Scientist: The target is a putative restriction endonuclease from Leptospira: MDVTIPKSEFDLTQTLNGVSFVTPSPLGFHQQILGKLFFQFQLCLQKETLGAIFTAPLDVILEKGVNVVQPDLIYIKNQNLSIFNPNGHIHGIPDLLVEIISPGSISRDTVDKFAIYEKYGVSEYWIVFPEQKVVEVFVLKSGKYSLTCSTENTNGKIISSAFPNWQLGLEQLFS

The starting design is a 75-residue minibinder: MVTLEELKQLLSEAMEAVDNGDVKRGIELADQITAKLEEVERTGDRSGGVTDSMVAVFRVLVRVLRRLLAEIAAQ

Computed backbone of the complex, before any changes:
């Protein structure tokens, strides 16, 4: 006799401008890059505890029923940690989000989510292009994203406004 | 005037061409995106919502698109 197990605890549904979708399972190298990035953020935060980081799957509810996302990596400053509920989800606007591009999500992660994160006031947004080994960092200035770092122009160094004393080398992610 | 909506539509069509294995169509769309980005850079006209940040994003996206198409063509 088969036992039906509820699957609702791992709801991978995201909603962009009221339209819901489920992202395909990511490729292995996507997960390797995410793991390396998470490790590097944790090393940085061990030296100076400025906030907390999280990885997908985890709901970030920017606007309930309208814009609910599961970014690959989420950073929340200490002063903003009230948006995180350990027994629930994130309700509010994180301080830094990272999306690692995969073929199935290019338009969503590069155009749709860019516009949404800008609109809701996410202070810093990273787009990681794993095959090209490029990271682009956008910082919100007067309600609009400004490109503050492209690793093609910084000799392979990722420069973050949220972590001004930290320079992360591309070799830490793409070795 | 080049608009962000126009670039988004071209990208959507280009990704559909990739999914369908339609290399010729994909290359045509990549070339159209490239030409529009060059127009924005040459004219400096940002009135269509294509900021310097979006130009930077689309430049990388065009490289991604051309690489995907080249891989399909090599098969």
């Amino acid at each position: 006799m088969d036992v039906t197990i509820p699957k609702s605890e791992f709801d991978l549904t995201q909603t962009l401008n009221g339209v819901s979708f489920v992202t395909p399972s990511p490729l292995g190298f996507h997960q390797q890059i995410l793991g390396k990035l998470f490790f590097q953020f944790q090393l940085c935060l061990q030296k100076e505890t400025l906030g907390a980081i999280f990885t997908a799957p985890l709901d970030v509810i920017l606007e309930k029923g309208v814009n609910v996302v599961q970014p690959d990596l989420i950073y929340i400053k200490n002063q903003n940690l009230s948006i995180f509920n350990p027994n629930g989800h994130i309700h509010g606007i994180p301080d830094l989000l990272v999306e690692i591009i995969s073929p199935g999500s290019i338009s969503r992660d590069t155009v749709d989510k860019f516009a949404i994160y800008e609109k809701y006031g996410v202070s810093e947004y990273w787009i990681v292009f794993p095959e090209q080994k490029v990271v682009e960092v956008f910082v919100l200035k007067s309600g609009k994203y400004s490109l503050t770092c492209s690793t093609e122009n910084t000799n392979g160094k990722i420069i973050s406004s949220a972590f001004p004393n930290w320079q992360l080398g591309l070799e830490q992610l793409f070795s | 005037m080049v608009t962000l909506e126009e670039l988004k539509q071209l990208l959507s069509e280009a990704m559909e061409a990739v999914d369908n294995g339609d290399v010729k169509r994909g290359i045509e769309l990549a070339d159209q995106i490239t030409a529009k980005l060059e127009e924005v850079e040459r004219t400096g006209d940002r009135s269509g919502g294509v900021t310097d940040s979006m130009v930077a994003v689309f430049r990388v996206l065009v490289r991604v698109l051309r690489r995907l198409l080249a891989e399909i063509a090599a098969q």

Where do they meet?

Colleague: The binder's helix 1 lies against target I106, S107, V111 and D112. Its helix 3 crosses a hydrophobic surface that includes target F114, F129 and F138, with the acidic E131 and E152 nearby. All structures and binding effects here are computed, not measured.

Scientist: Is V57E in the binder a gain-of-affinity mutation?

Colleague: No, it reduces predicted affinity. Binder V57, in helix 3, rests against target F114 and F138, and the variant has no reliable pose. Burying a charge beside those rings is probably costly. The starting design remains the current lead.

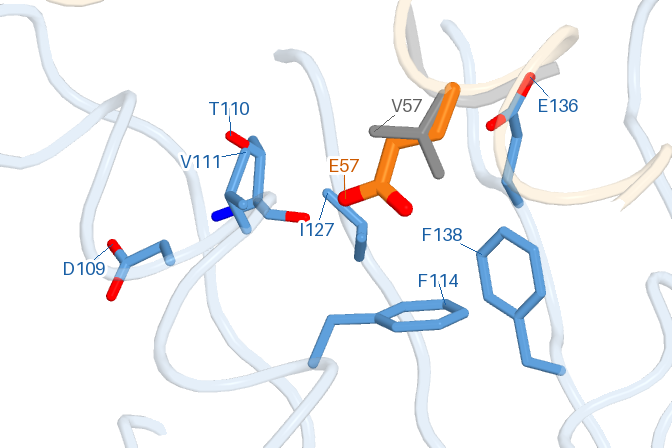
V57E laid onto the earlier pose near target F114 and F138, with the old side chain gray, the new one orange and target residues blue. In every panel, a dashed line is a polar contact in that particular model; a bond that most other predictions lack is treated as absent in the text.

Scientist: Would S53Y with R67P strengthen the binder's grip?

Colleague: No, the modelled grip weakens. Binder S53 touches target F114 and F138 and hydrogen-bonds to the backbone of Y145 and L147, while binder R67 only grazes target E131 and Q132. The variant cannot be placed with confidence. Tyrosine may crowd its site, or proline may disrupt helix 3.

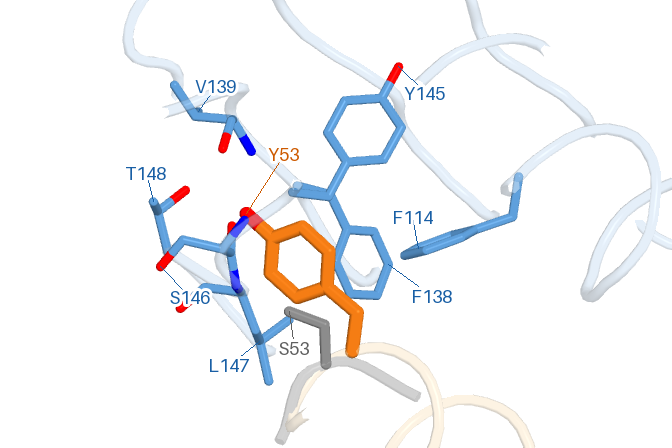
S53Y laid onto the earlier pose near target F114, Y145 and L147.

Scientist: Does the A56I, F58I variant bind more poorly than the current lead?

Colleague: No, it is predicted to bind far more strongly and becomes the current lead. In helix 3, A56 hardly reaches the target, whereas I56 packs against target F138 and L147. Position 58 largely gives up target V111, but binder M54 picks it up, and binder L61 gains target F129. Neither mutation can be credited alone.

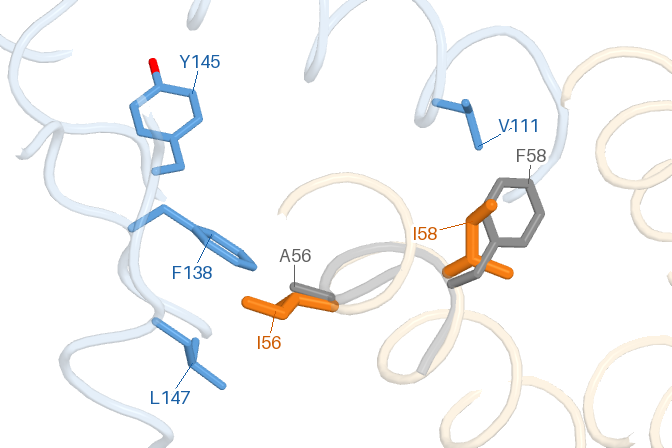
A56I and F58I near target V111, F138 and L147, with the old binder laid onto the new pose.

Scientist: Does L11Y strengthen the binder's hold?

Colleague: No, computed binding gets weaker, so L11 stays. This helix 1 position trades contact with target S107 for I106. Some packing appears elsewhere, but binder S53 loses target F114. The larger ring may alter how the helices sit.

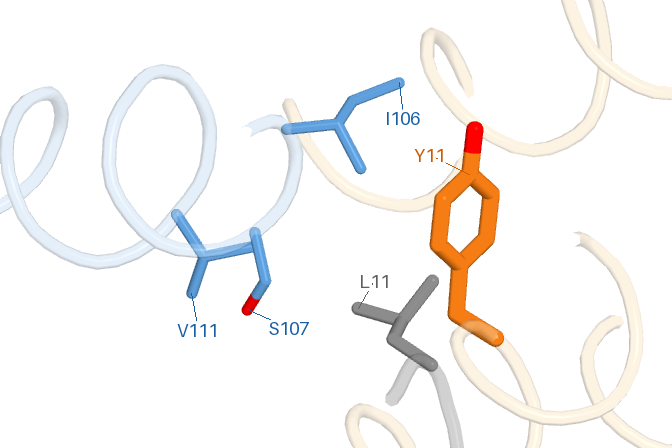
L11Y beside target I106, S107 and V111.

Scientist: Is M54E a gain-of-affinity mutation?

Colleague: No, predicted affinity falls sharply. Binder M54, in helix 3, covers target V111, F114 and A115, and glutamate yields no dependable pose. That nonpolar patch probably cannot compensate a carboxylate for losing its water.

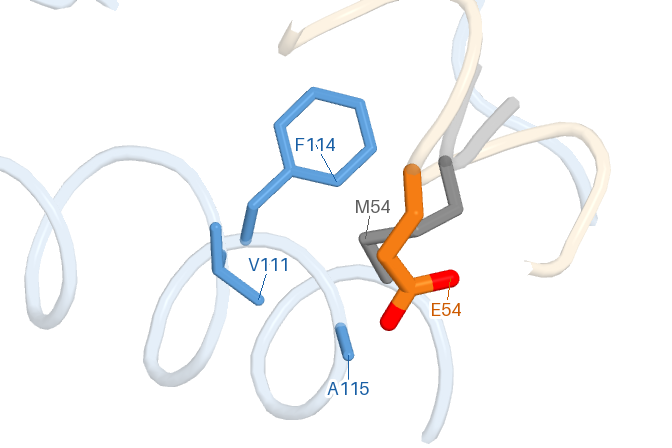
M54E beside target V111, F114 and A115.

Scientist: Would M15I with R63N tighten the grip?

Colleague: No, the predicted grip is much weaker. In helix 1, I15 keeps target I106 and adds S107. In helix 3, R63 forms salt bridges with target E136 and E152, while N63 makes no lasting contact. Losing those charge pairs is a plausible cause, though the mutations are not separated.

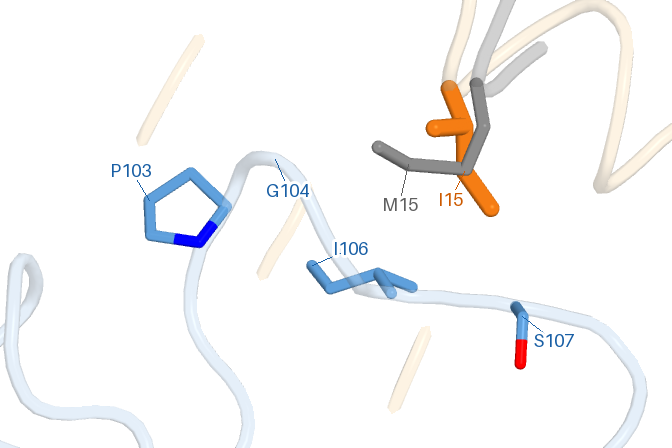
M15I beside target I106 and S107.

Scientist: Does the L61A variant bind more poorly than the current lead?

Colleague: Yes, far more poorly in the predictions. Binder L61 reaches from helix 3 to target I106, T110 and F129, and alanine keeps only T110. Despite gains elsewhere, binder M54 loses target V111, and binder R63 loses its bridge to target E136. The short side chain probably leaves a cavity.

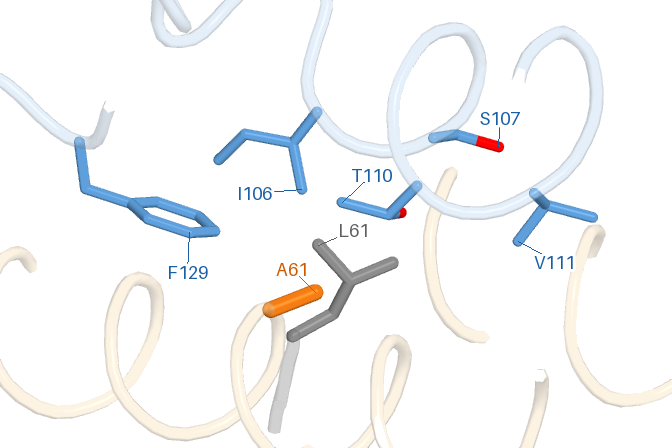
L61A among target I106, T110 and F129.

Scientist: Does L61S strengthen the hold?

Colleague: No, modelled binding gets weaker. Serine touches target I106 and T110 and hydrogen-bonds to T110, but misses F129. That bond may help explain why the loss is milder than with alanine.

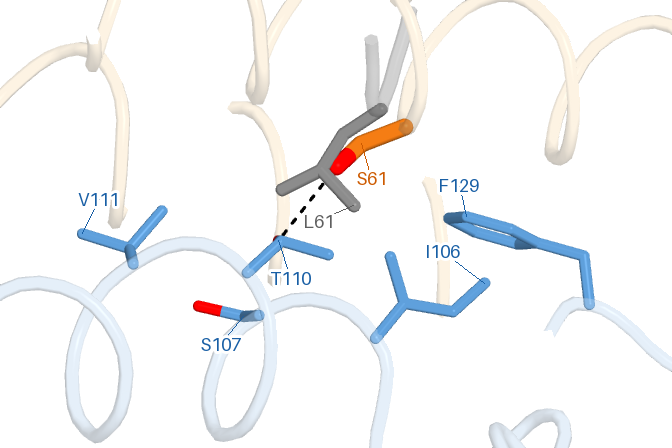
L61S among target I106, T110 and F129.

Scientist: Do M15Y and L61Q together raise affinity?

Colleague: No, they reduce predicted affinity. Binder Y15 contacts target I106, as methionine does. Binder Q61 touches and hydrogen-bonds to target T110 but gives up I106 and F129. A polar bond may be poor compensation for that packing, although Y15 could also contribute.

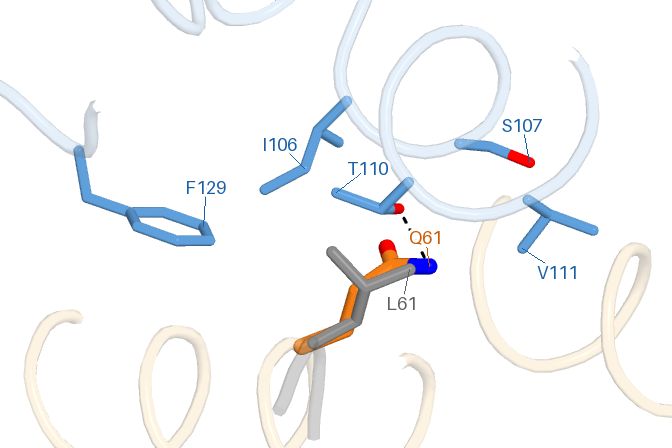
L61Q among target I106, T110 and F129.

Scientist: Would L61I strengthen the grip?

Colleague: No, the computed grip weakens, and the current lead keeps L61. Isoleucine retains target T110 but loses I106 and F129. It is just as large and hydrophobic as leucine, so shape probably matters: it branches closer to the backbone and fills the space differently.

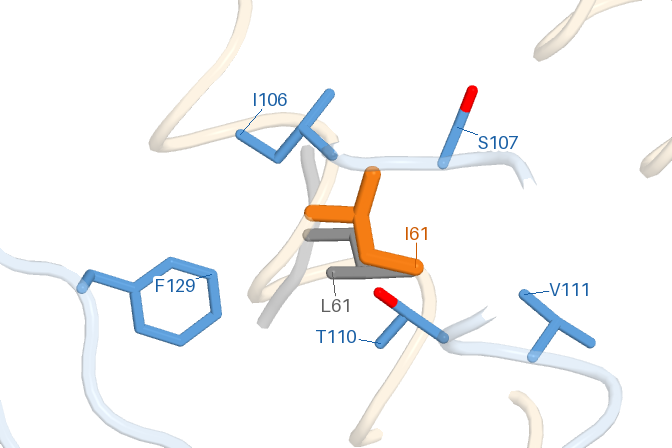
L61I among target I106, T110 and F129.

Scientist: Is the R67K variant a poorer binder than the current lead?

Colleague: No, predicted binding is far stronger, and K67 is carried forward. Like arginine, this helix 3 lysine touches target Q132 and forms a salt bridge with E152, though it no longer packs against E152. Binder E5 gains a bridge to target R108, while binder K8 comes near that same positive charge. These modest changes do not explain so large a gain.

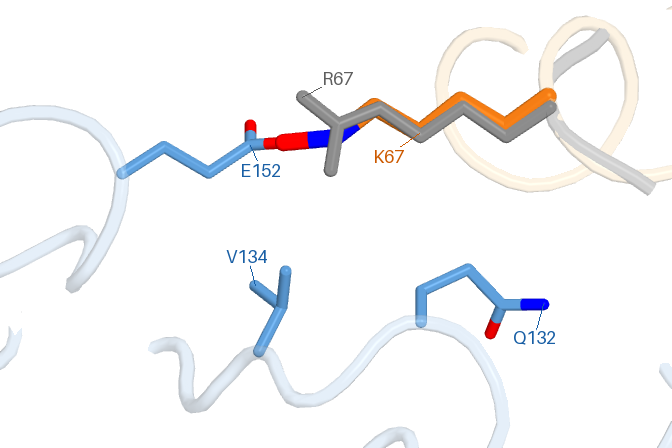
R67K beside target Q132, V134 and E152.

Scientist: Does S53Y with R63Y strengthen the hold?

Colleague: No, modelled binding gets much weaker. In the current lead, S53 sits against target F114 and Y145 and hydrogen-bonds to E118, while binder R63 pairs with target E136 and E152. No trustworthy pose emerges with the tyrosines. Crowding, lost charge pairing or both could be responsible.

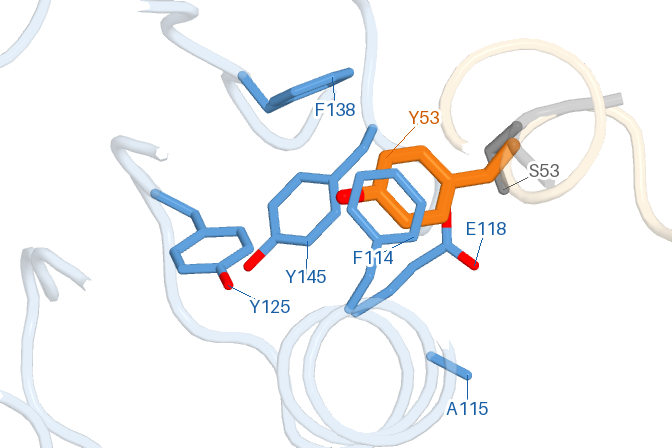
S53Y laid onto the earlier pose near target F114, E118 and Y145.

Scientist: Is V60Y plus E71Y a gain-of-affinity combination?

Colleague: No, it greatly reduces predicted affinity. In helix 3, Y60 keeps valine's contacts with target F129 and E136, adds V134 and E152, and hydrogen-bonds to Q132, E136 and E152. Binder Y71 removes a like-charge pairing with target E131 but finds no stable partner. The pose shifts, breaking the links from binder E5 to target R108 and from binder S53 to target E118. The local gains may come at the expense of the overall fit.

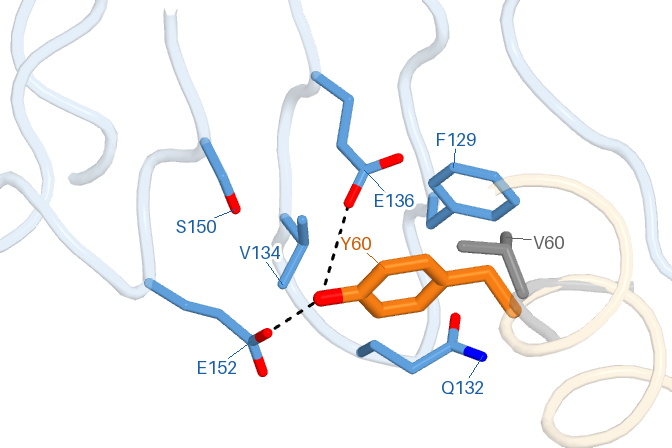
V60Y near target F129, E136 and E152, with the old binder laid onto the new pose.

Scientist: Would M15S with V57L strengthen the grip?

Colleague: Yes, predicted binding strengthens, making this the current lead. Where binder M15 leans on the target loop from G104 to I106, serine hydrogen-bonds to the backbone of G104 and I106. Binder L57 keeps target F114 and F138 and adds V111. Binder L65 and L68 also gain target I106 and P103, respectively. Either mutation, or both, may supply the benefit.

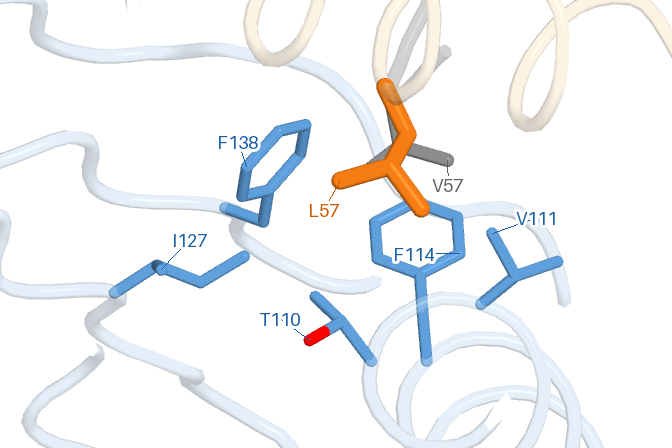
V57L beside target V111, F114 and F138.

Scientist: Does the S53V, V60L variant bind more poorly than the current lead?

Colleague: Yes, it is expected to bind far more poorly. Binder V53 touches target F114 and F138, but loses Y145 and has no hydroxyl to bond with E118. Binder L60 keeps the same partners as valine, target F129 and E136. Binder L57 loses target F138 and binder L61 loses target I106, suggesting that the pair disturbs neighbouring packing.

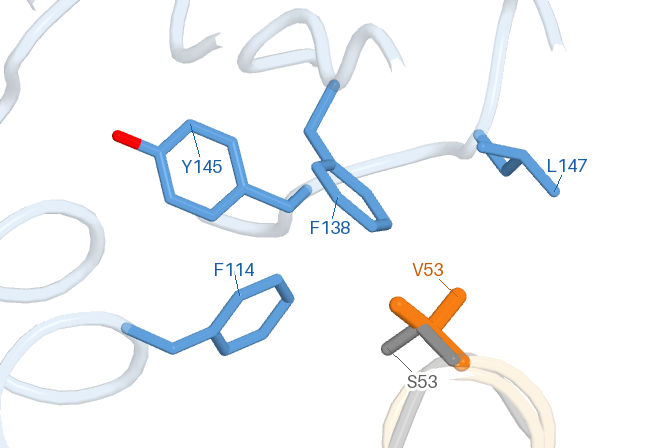
S53V near target F114, F138 and Y145, with the old binder laid onto the new pose.

Scientist: Does S53N with L68R strengthen the hold?

Colleague: No, computed binding gets much weaker. Binder N53 keeps target F114 and the hydrogen bond to E118 but loses Y145. Late in helix 3, L68 rests on target P103 and Q132, whereas arginine merely brushes E131 and Q132. Lost packing at either position could matter.

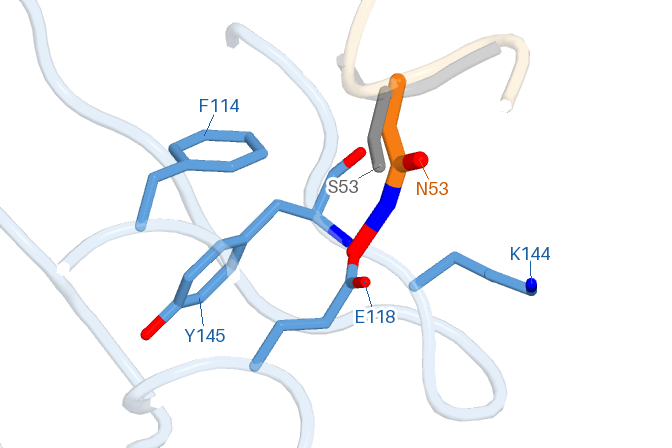
S53N beside target F114, E118 and Y145.

Scientist: Is L68A a gain-of-affinity mutation?

Colleague: Yes, predicted affinity improves, and the mutation is kept. Alanine retains target P103 and releases Q132. Binder V18 and V64 now reach target P103, and binder S15 adds a hydrogen bond to the backbone of target S105, although binder L57 and V60 lose target F138 and F129, respectively. The smaller side chain may let the binder settle closer to the loop.

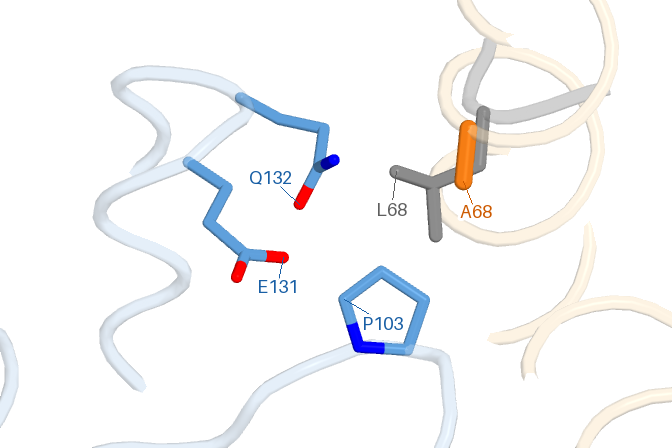
L68A beside target P103, E131 and Q132.

Scientist: Which design ranks best overall?

Colleague: The one carrying M15S, A56I, V57L, F58I, R67K and L68A. It has a confidently modelled interface and is predicted to bind far better than the start.

Its sequence is: MVTLEELKQLLSEASEAVDNGDVKRGIELADQITAKLEEVERTGDRSGGVTDSMVILIRVLVRVLRKALAEIAAQ

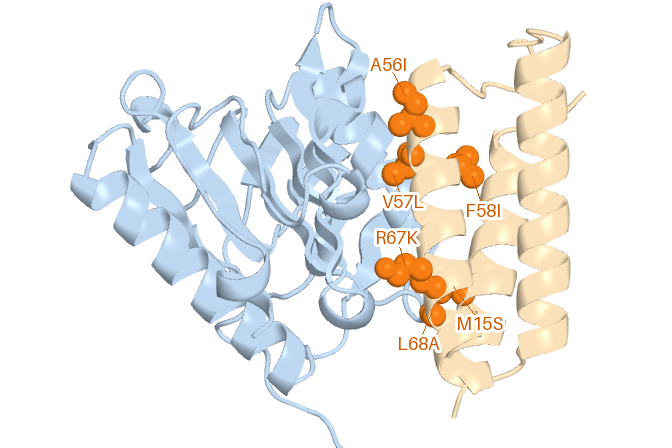
The final complex, with the target pale blue, the binder pale orange and side chains that differ from the start as orange spheres.

Scientist: What does this target want from a binder?

Colleague: The predictions favor a hydrophobic centre on helix 3, with binder M54 and L57 against target V111 and F114, and binder I56 against target L147. At binder position 61 they favor leucine, which spans target I106, T110 and F129 as none of its tested replacements does.

Around that centre, they favor small residues: binder S53 bonding to target E118, binder S15 bonding to the backbone of the target loop from P103 to I106, and binder A68 against target P103. They also favor complementary charges, with binder R63 facing target E136 and E152, binder K67 facing target E152, and binder E5 and K8 pairing with target R108 and D112. The preferences at binder positions 15, 53, 56 and 63, and for leucine at 57, rest on paired mutations and are less certain, while E5 and K8 are supported by contacts alone.

The predictions disfavor glutamate at binder position 54 or 57 and tyrosine at 11, as well as combinations that enlarge 53 or 60, remove the charge at 63 or put proline in helix 3. Extra contacts appear to help only when the rest of the interface still fits.